# Designing a minibinder for a rosid RNA polymerase subunit

The target is a DNA-directed RNA polymerase subunit from rosids, or possibly one domain of it.

Target sequence: MFLKAQFTWNVAIPAETLSVEEQALQKAIFIRLLHDFATKKATKDHGYFRAVTTLDKIGKGKVMRNTGELLFPVDFNAITFKVFKGEIIEGIVNKVLKLEVVLKCGPFENVFLSSQKMQDYKYIAGENLFFLSNKSSKIEKDEVVRCVVLGTKWAEADREFSMLVSMDGDRLGLVA

Starting binder sequence: DVDMVIEAQKNNAKLSKQFDPKEAKEIKKIADLVEKPLRGDIDFKEYKKAIEKVQEEAEKEMKK

Structure prediction before any mutation:
């Protein structure tokens, strides 16, 4: 689900940037903010960062004691994306394993579909790995599967979410 | 560096389309607008007004 939230981040700028005009300083701060926004990727509370919308305020820079950098407190608004239990998603099969399928869903790369949540499918080991249904449908790499979210988990070290999903239920499963 | 940041925002719009086409459209419009002040095509006052207009249009679309 898409969220809109307000943030205050400290943006680090080289001190030499103060010698430029106000418009060029604002541009430098905005470029660094956008870089930090892309690099930070996600937080536990807001999910994955999607877009910076508006800058509300650029505060006074403070000199960092041990470097030649300035920290500017920047108030801004952003669009984020977080997934919640019970939501319906469509994932693309990235990897097929004996007990599970790993899906990708937009920014989410750790989407796990257990074989126990794949009613009427059985794992087929061979040169190509897939799950096969009673009706000869295949779930294999690059297929699209509609799932319900059972739960999510935040991994602080990786700054990313993982999620457990199920394809058991009406209007779930392989999307042709 | 500017090109890298702009590409990240455009990629975010592409990845968002799968979940909500209306929100992805908003994110794409924002990504296209962000390029302009970074390249010097508009100033930040003009940028702020343009973003506010995009957000107003998106809010009206969400109510339909």
């Amino acid at each position: 689900m898409f969220l809109k939230a307000q943030f205050t981040w400290n943006v680090a700028i080289p001190a030499e940037t103060l010698s430029v005009e106000e418009q060029a300083l604002q541009k430098a701060i905005f470029i660094r903010l956008l870089h930090d926004f892309a690099t930070k990727k996600a937080t536990k509370d807001h999910g994955y960062f999607r877009a910076v919308t508006t800058l509300d305020k650029i505060g006074k820079g403070k000199v960092m004691r041990n470097t030649g950098e300035l920290l500017f407190p920047v108030d801004f608004n952003a669009i984020t994306f977080k997934v919640f239990k019970g939501e319906i998603i469509e994932g693309i099969v990235n990897k097929v394993l004996k007990l599970e399928v790993v899906l990708k869903c937009g920014p989410f790369e750790n989407v796990f579909l257990s074989s126990q949540k794949m009613q009427d499918y059985k794992y087929i080991a061979g040169e190509n790995l897939f799950f096969l249904s009673n009706k000869s449908s295949k779930i294999e790499k690059d297929e699209v599967v509609r799932c319900v979210v059972l739960g999510t988990k935040w991994a602080e070290a990786d700054r990313e979410f993982s999620m457990l999903v199920s394809m058991d239920g009406d209007r779930l499963g392989l999307v042709a | 560096d500017v090109d890298m940041v702009i590409e990240a925002q455009k990629n975010n719009a592409k990845l968002s389309k799968q979940f909500d086409p209306k929100e992805a459209k908003e994110i794409k419009k924002i990504a296209d607008l962000v390029e302009k002040p970074l390249r010097g095509d508009i100033d930040f006052k003009e940028y702020k007004k343009a973003i506010e207009k995009v957000q107003e249009e998106a809010e009206k679309e969400m109510k339909k």

Every structure and outcome here is a computational prediction, and none has been tested in the laboratory.

## Step 1: Positions 34 and 51

We change the binder's valine 34 to aspartate and isoleucine 51 to valine, and predicted binding diminishes sharply. In the starting design, Val34 on helix 2 rests against target Phe30, and Ile51 on helix 3 against target Thr53 and Thr54. The variant has no reliable placement. A charge beside an aromatic face is plausibly costly, though either substitution could contribute. We keep the parent, our best design so far.

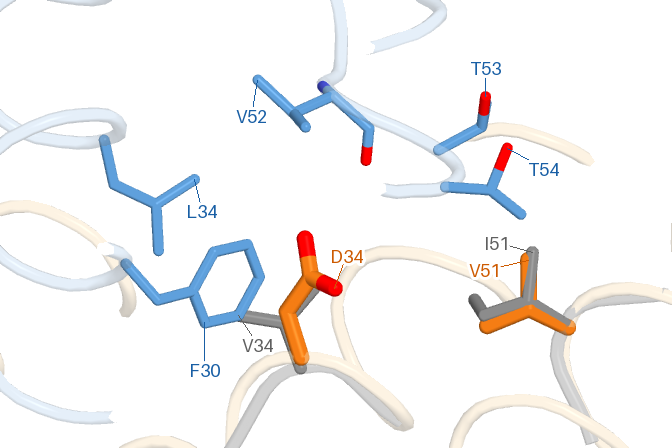
Valine 34 to aspartate and isoleucine 51 to valine, overlaid on the parent's pose near target Phe30, Thr53 and Thr54, with old side chains gray, new ones orange and target residues blue. In every panel, a dashed line is a polar contact in that particular model; a bond that most other predictions lack is treated as absent in the text.

## Step 2: Position 23

Glutamate 23 to valine is predicted to boost binding. Both side chains lie against target Phe2 from helix 2, but valine offers the ring a nonpolar partner, which probably suits it better. Although binder Ile27 loses touch with that ring, Val23 joins the parent.

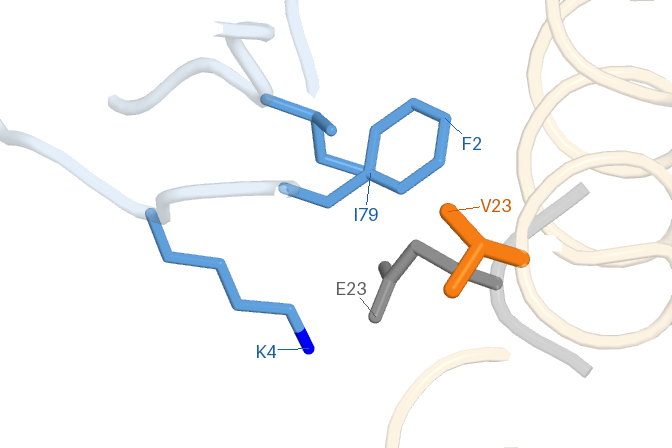
Glutamate 23 to valine, with target Phe2, Lys4 and Ile79.

## Step 3: Position 51

With isoleucine 51 to threonine, the design is predicted to bind worse. Isoleucine sits snugly on target Thr53 and Thr54, while the smaller, polar threonine only grazes them. Elsewhere, binder Gln18 loses a hydrogen bond to target Gly106. This strand seems to need the longer hydrocarbon, so Ile51 stays.

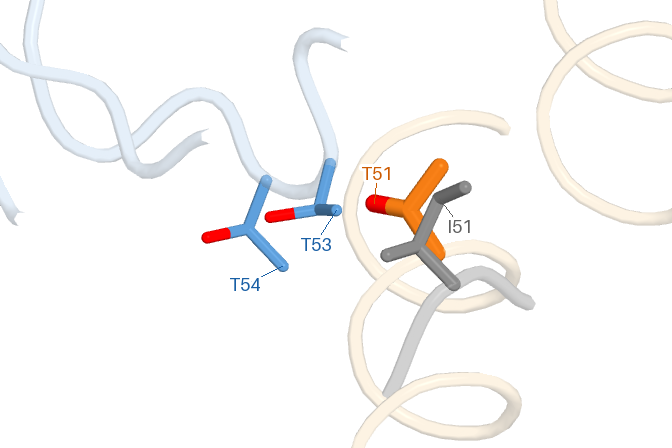
Isoleucine 51 to threonine, with target Thr53 and Thr54.

## Step 4: Position 18

Glutamine 18 to glutamate is predicted to be harmful. From helix 1, glutamine hydrogen-bonds to the backbone of target Glu90 and Gly106; glutamate merely brushes Gly106. The likely reason is that an amide can donate hydrogen bonds to backbone carbonyls and a carboxylate cannot. We retain Gln18.

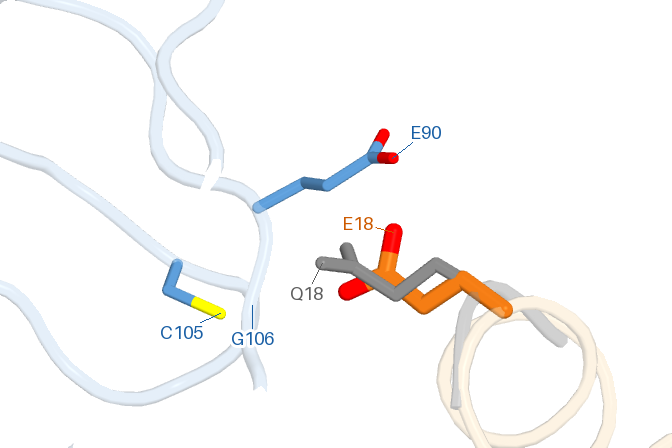
Glutamine 18 to glutamate, with target Glu90, Cys105 and Gly106.

## Step 5: Positions 19 and 38

Together, phenylalanine 19 to asparagine and leucine 38 to lysine are predicted to diminish binding greatly. In the parent, Phe19 nestles among target Phe2, Phe81, Cys105 and Gly106, while Leu38 covers target Phe30 and Ile31. Polar replacements presumably suit these greasy patches poorly, but the variant's position is too uncertain to tell us which matters more. We discard both.

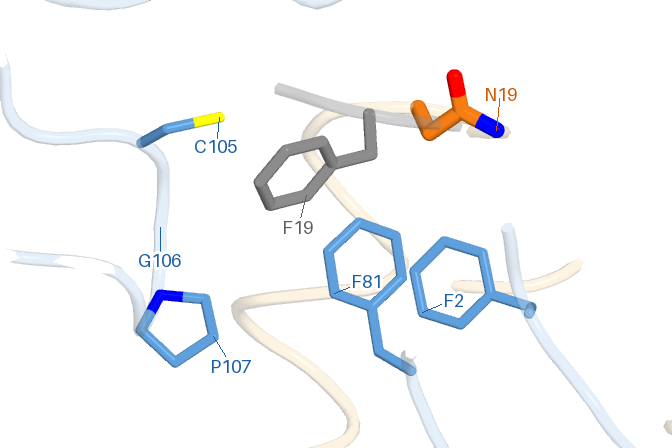
Phenylalanine 19 to asparagine, overlaid on the parent's pose near target Phe2, Phe81 and Cys105 to Pro107.

## Step 6: Position 43

Next comes aspartate 43 to tryptophan, which is predicted to bind far worse. Asp43, in the loop before helix 3, scarcely reaches target Gln23, yet without it no convincing complex emerges. The contacts don't explain this, and the parent stands.

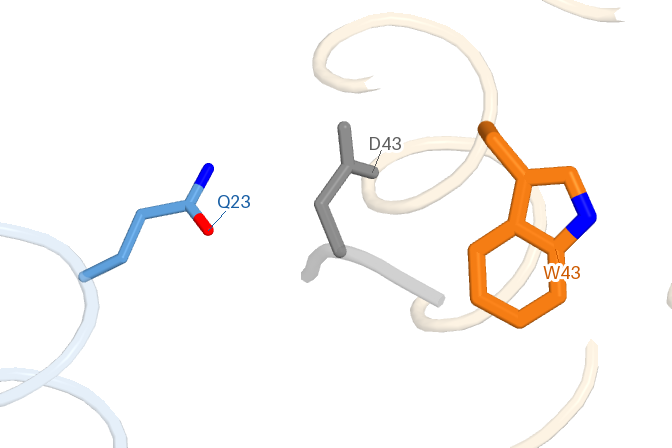
Aspartate 43 to tryptophan, overlaid on the parent's pose near target Gln23.

## Step 7: Position 43

Aspartate 43 to phenylalanine is predicted to be very harmful. Once more, the binder finds no dependable position. Aspartate often caps the start of a helix, which neither aromatic side chain can do, so the cause may lie in the binder's own fold. We keep Asp43.

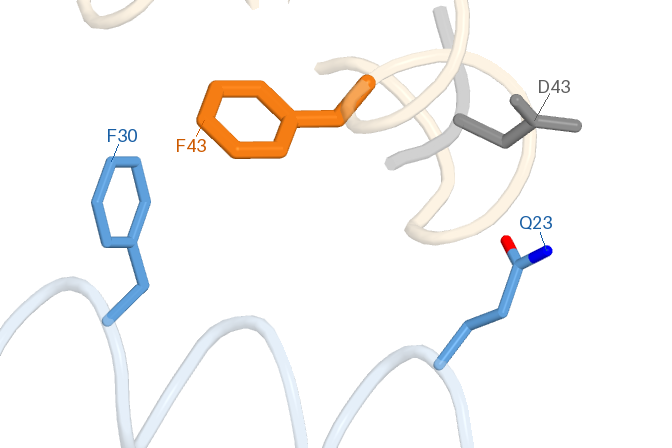
Aspartate 43 to phenylalanine, overlaid on the parent's pose near target Gln23 and Phe30.

## Step 8: Positions 26 and 38

When we change glutamate 26 to aspartate and leucine 38 to phenylalanine, predicted binding diminishes steeply. The parent's Glu26 forms a salt bridge with target Lys4 and leans on target Ile79, and its Leu38 fits against the target's Phe30 helix. Aspartate may be too short, or phenylalanine too bulky; without a trustworthy structure we cannot tell. Neither is kept.

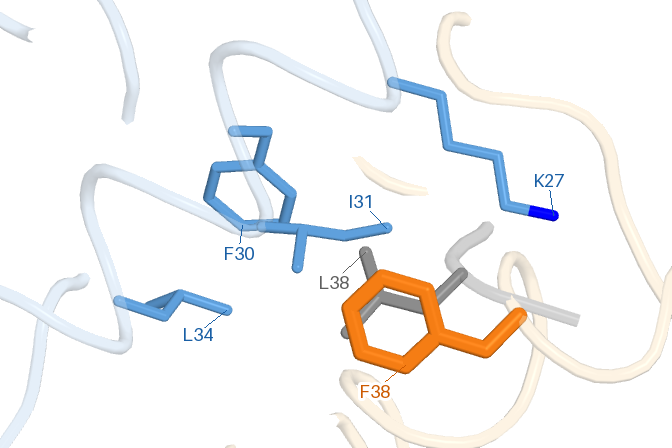
Leucine 38 to phenylalanine, with target Lys27, Phe30, Ile31 and Leu34.

## Step 9: Position 16

Serine 16 to valine is predicted to diminish binding. Serine, on helix 1, touches target Phe2, and valine also reaches target Arg50 and Phe81. However, binder Gln18 and Phe19 both let go of target Gly106. The branched side chain may nudge the helix away from that loop, so more contact need not mean a better fit. Ser16 remains.

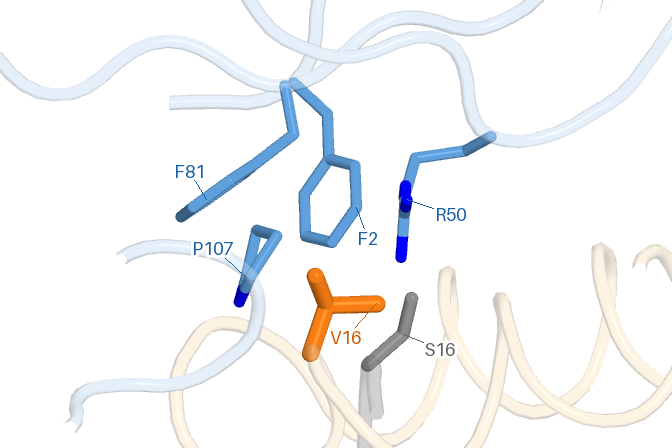
Serine 16 to valine, with target Phe2, Arg50, Phe81 and Pro107.

## Step 10: Positions 8 and 44

The variant with alanine 8 to isoleucine and phenylalanine 44 to alanine is predicted to bind much worse. In the parent, Ala8 just skims target Ala38, while Phe44 lies across target Gln26, Lys27 and Phe30. The variant cannot be placed with confidence. Losing the ring is an obvious suspect, but Ile8 could also crowd the target. We drop both.

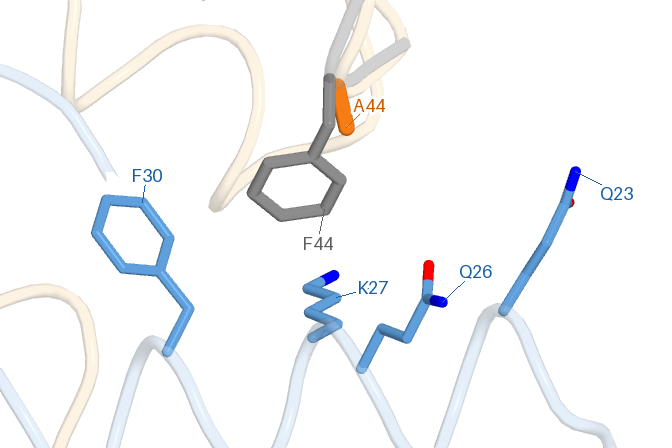
Phenylalanine 44 to alanine, with target Gln23, Gln26, Lys27 and Phe30.

## Step 11: Positions 9 and 16

Combining glutamine 9 to methionine with serine 16 to alanine is predicted to be harmful. Gln9 lightly touches target Leu34 and Arg50 to Val52, whereas methionine finds no lasting partner. Ala16 still meets target Phe2. Binder Gln18 and Leu38 lose hydrogen bonds to target Gly106 and Lys27 respectively, hinting at a subtly different seating. We cannot apportion blame, and the parent is unchanged.

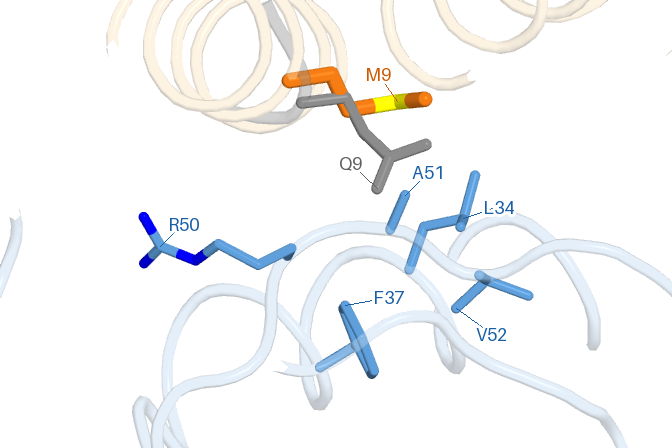
Glutamine 9 to methionine, with target Leu34, Phe37 and Arg50 to Val52.

## Step 12: Positions 4 and 15

Methionine 4 to phenylalanine, paired with leucine 15 to glutamate, is predicted to be helpful. Both lie on helix 1. Methionine touches target His35, and phenylalanine extends to target Ala38 and Thr39. Glu15 keeps leucine's contact with target Gly106 and adds a salt bridge to target Arg50. Either gain might offset the loss of binder Gln18's hydrogen bond to that glycine. Both substitutions go forward.

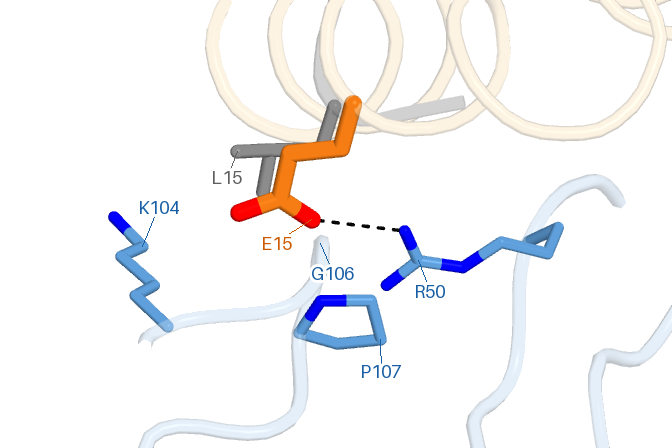
Leucine 15 to glutamate, with target Arg50, Lys104, Gly106 and Pro107.

## Step 13: Positions 12 and 51

We try asparagine 12 to tryptophan with isoleucine 51 to threonine, and the design is predicted to bind worse. Asn12 hydrogen-bonds to target Arg50 and the backbone of Phe49 and Arg50. Tryptophan trades those bonds for packing against target Phe37, Ala38 and Arg50. Thr51 again loosens the hold on target Thr53, which alone could explain the result, given step 3. We keep the parent.

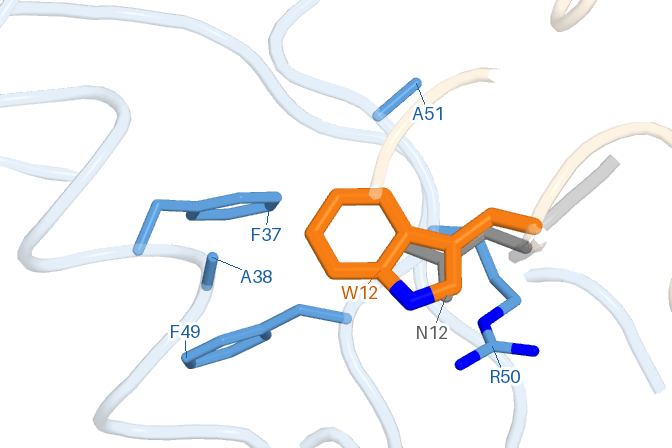
Asparagine 12 to tryptophan, with target Phe37, Ala38 and Phe49 to Ala51.

## Step 14: Position 4

Phenylalanine 4 to asparagine is predicted to be harmless, leaving binding about the same. The ring's contacts with target His35, Ala38 and Thr39 disappear, and asparagine makes no stable replacements. That patch seems dispensable, which points to Glu15 as the likelier source of the gain in step 12. With nothing gained here, Phe4 stays.

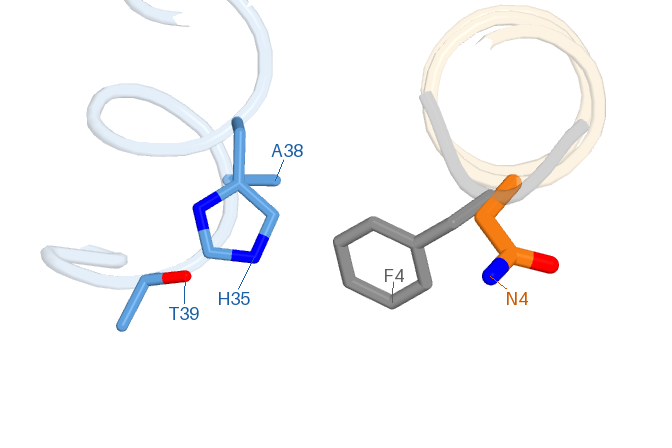
Phenylalanine 4 to asparagine, with target His35, Ala38 and Thr39.

## Step 15: Positions 4 and 30

Changing phenylalanine 4 to leucine and isoleucine 30 to serine is predicted to diminish binding. Leu4 loses hold of the target, as Asn4 did without penalty, so suspicion falls on Ser30. On helix 2, isoleucine skirts target Ala51 to Thr53 and Ile79, while serine settles against Thr53. Perhaps the lost bulk supports the binder's core; the contacts leave this unresolved. Neither substitution is retained.

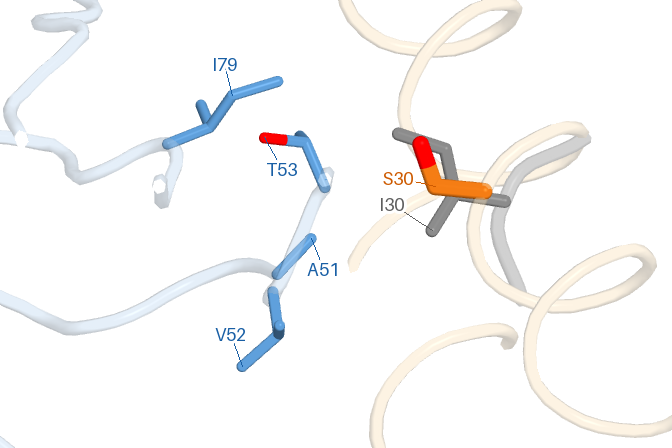
Isoleucine 30 to serine, with target Ala51 to Thr53 and Ile79.

## Step 16: Positions 39 and 55

With arginine 39 to tyrosine and glutamine 55 to methionine, the design is predicted to bind better. Arg39 has no persistent target partner, and tyrosine only brushes target Lys27. On helix 3, Gln55 grazes target Thr53 and Thr54, whereas methionine's flexible, nonpolar chain settles onto target Thr53 and Ile79. Binder Gln18 regains its bond to target Gly106, although binder Glu26 loses target Lys4 and Ile79. Met55 looks the likelier contributor, but it is not tested alone. Both enter the parent.

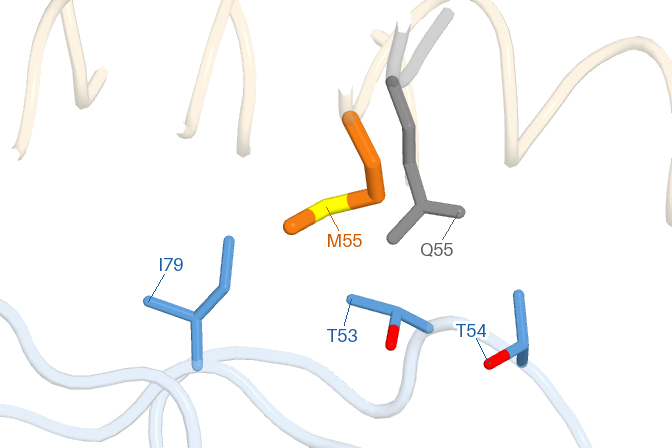
Glutamine 55 to methionine, with target Thr53, Thr54 and Ile79.

## Step 17: Positions 7 and 47

Glutamate 7 to glutamine, together with tyrosine 47 to serine, is predicted to be severely harmful. Position 7 has no consistent target contact either way. Tyr47 rests on target Phe30, but in the variant the binder shifts and Ser47 hydrogen-bonds to the backbone of target Ile58. Binder Phe19 also leaves target Pro107 and Phe108. The tyrosine ring probably helps hold the binder in place, though the pair prevents a firm verdict. We discard both.

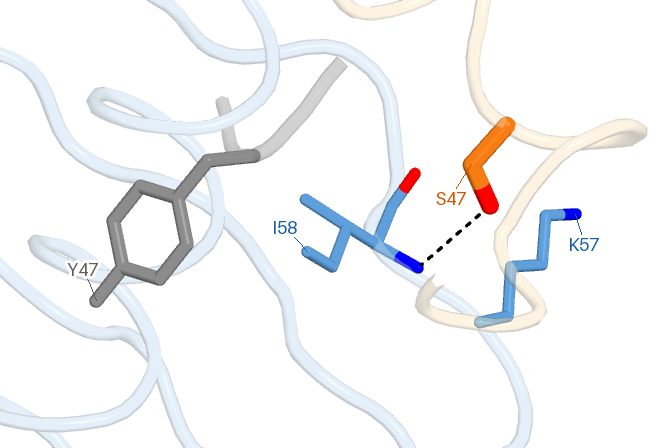
Tyrosine 47 to serine, with the old binder overlaid on the new pose near target Lys57 and Ile58.

## Step 18: Positions 20 and 23

For aspartate 20 to histidine with valine 23 to isoleucine, predicted binding is essentially unchanged. Both positions, in the loop and helix 2 respectively, touch target Phe2 before and after. Isoleucine preserves valine's nonpolar character, which may be all the ring needs there. The parent stays.

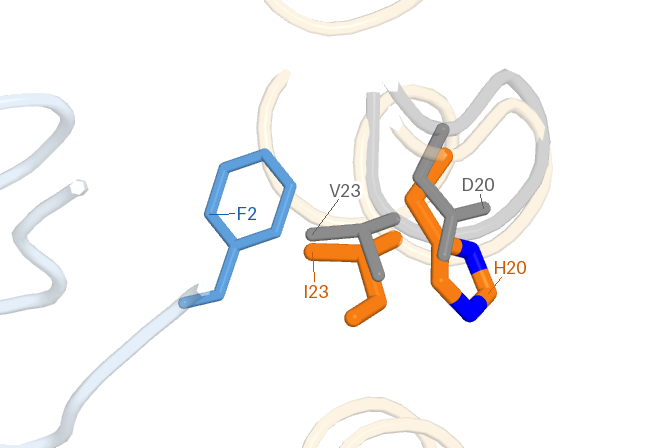
Aspartate 20 to histidine and valine 23 to isoleucine, with target Phe2.

## What this target wants

The best design is the parent from step 16, carrying Phe4, Glu15, Val23, Tyr39 and Met55. It is predicted to bind far better than the starting design, and its interface is modelled with confidence.

Final binder sequence: DVDFVIEAQKNNAKESKQFDPKVAKEIKKIADLVEKPLYGDIDFKEYKKAIEKVMEEAEKEMKK

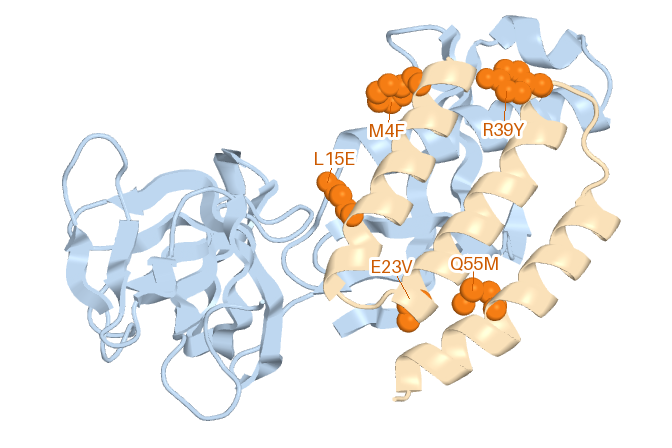
The whole final complex, with the target pale blue, the binder pale orange and side chains that differ from the start as orange spheres.

The predictions favor nonpolar cover on three target patches. Around target Phe2 and Phe81, the binder uses aromatic Phe19 and a branched hydrocarbon at position 23. Against the target's Phe30 helix, it uses Leu38 and the rings of Phe44 and Tyr47. Along target Thr53, Thr54 and Ile79, it uses Ile51 and Met55. Several of these preferences rest on paired substitutions and remain tentative.

Among polar contacts, the predictions favor a hydrogen-bond donor at binder position 18 for the target backbone, and apparently Glu15 and Asn12 facing target Arg50. Binder position 4 is more forgiving.

They argue against aromatics replacing binder Asp43, valine at 16, glutamate at 18 and threonine at 51, and more broadly against putting charged or small polar side chains where the binder covers the Phe30 helix.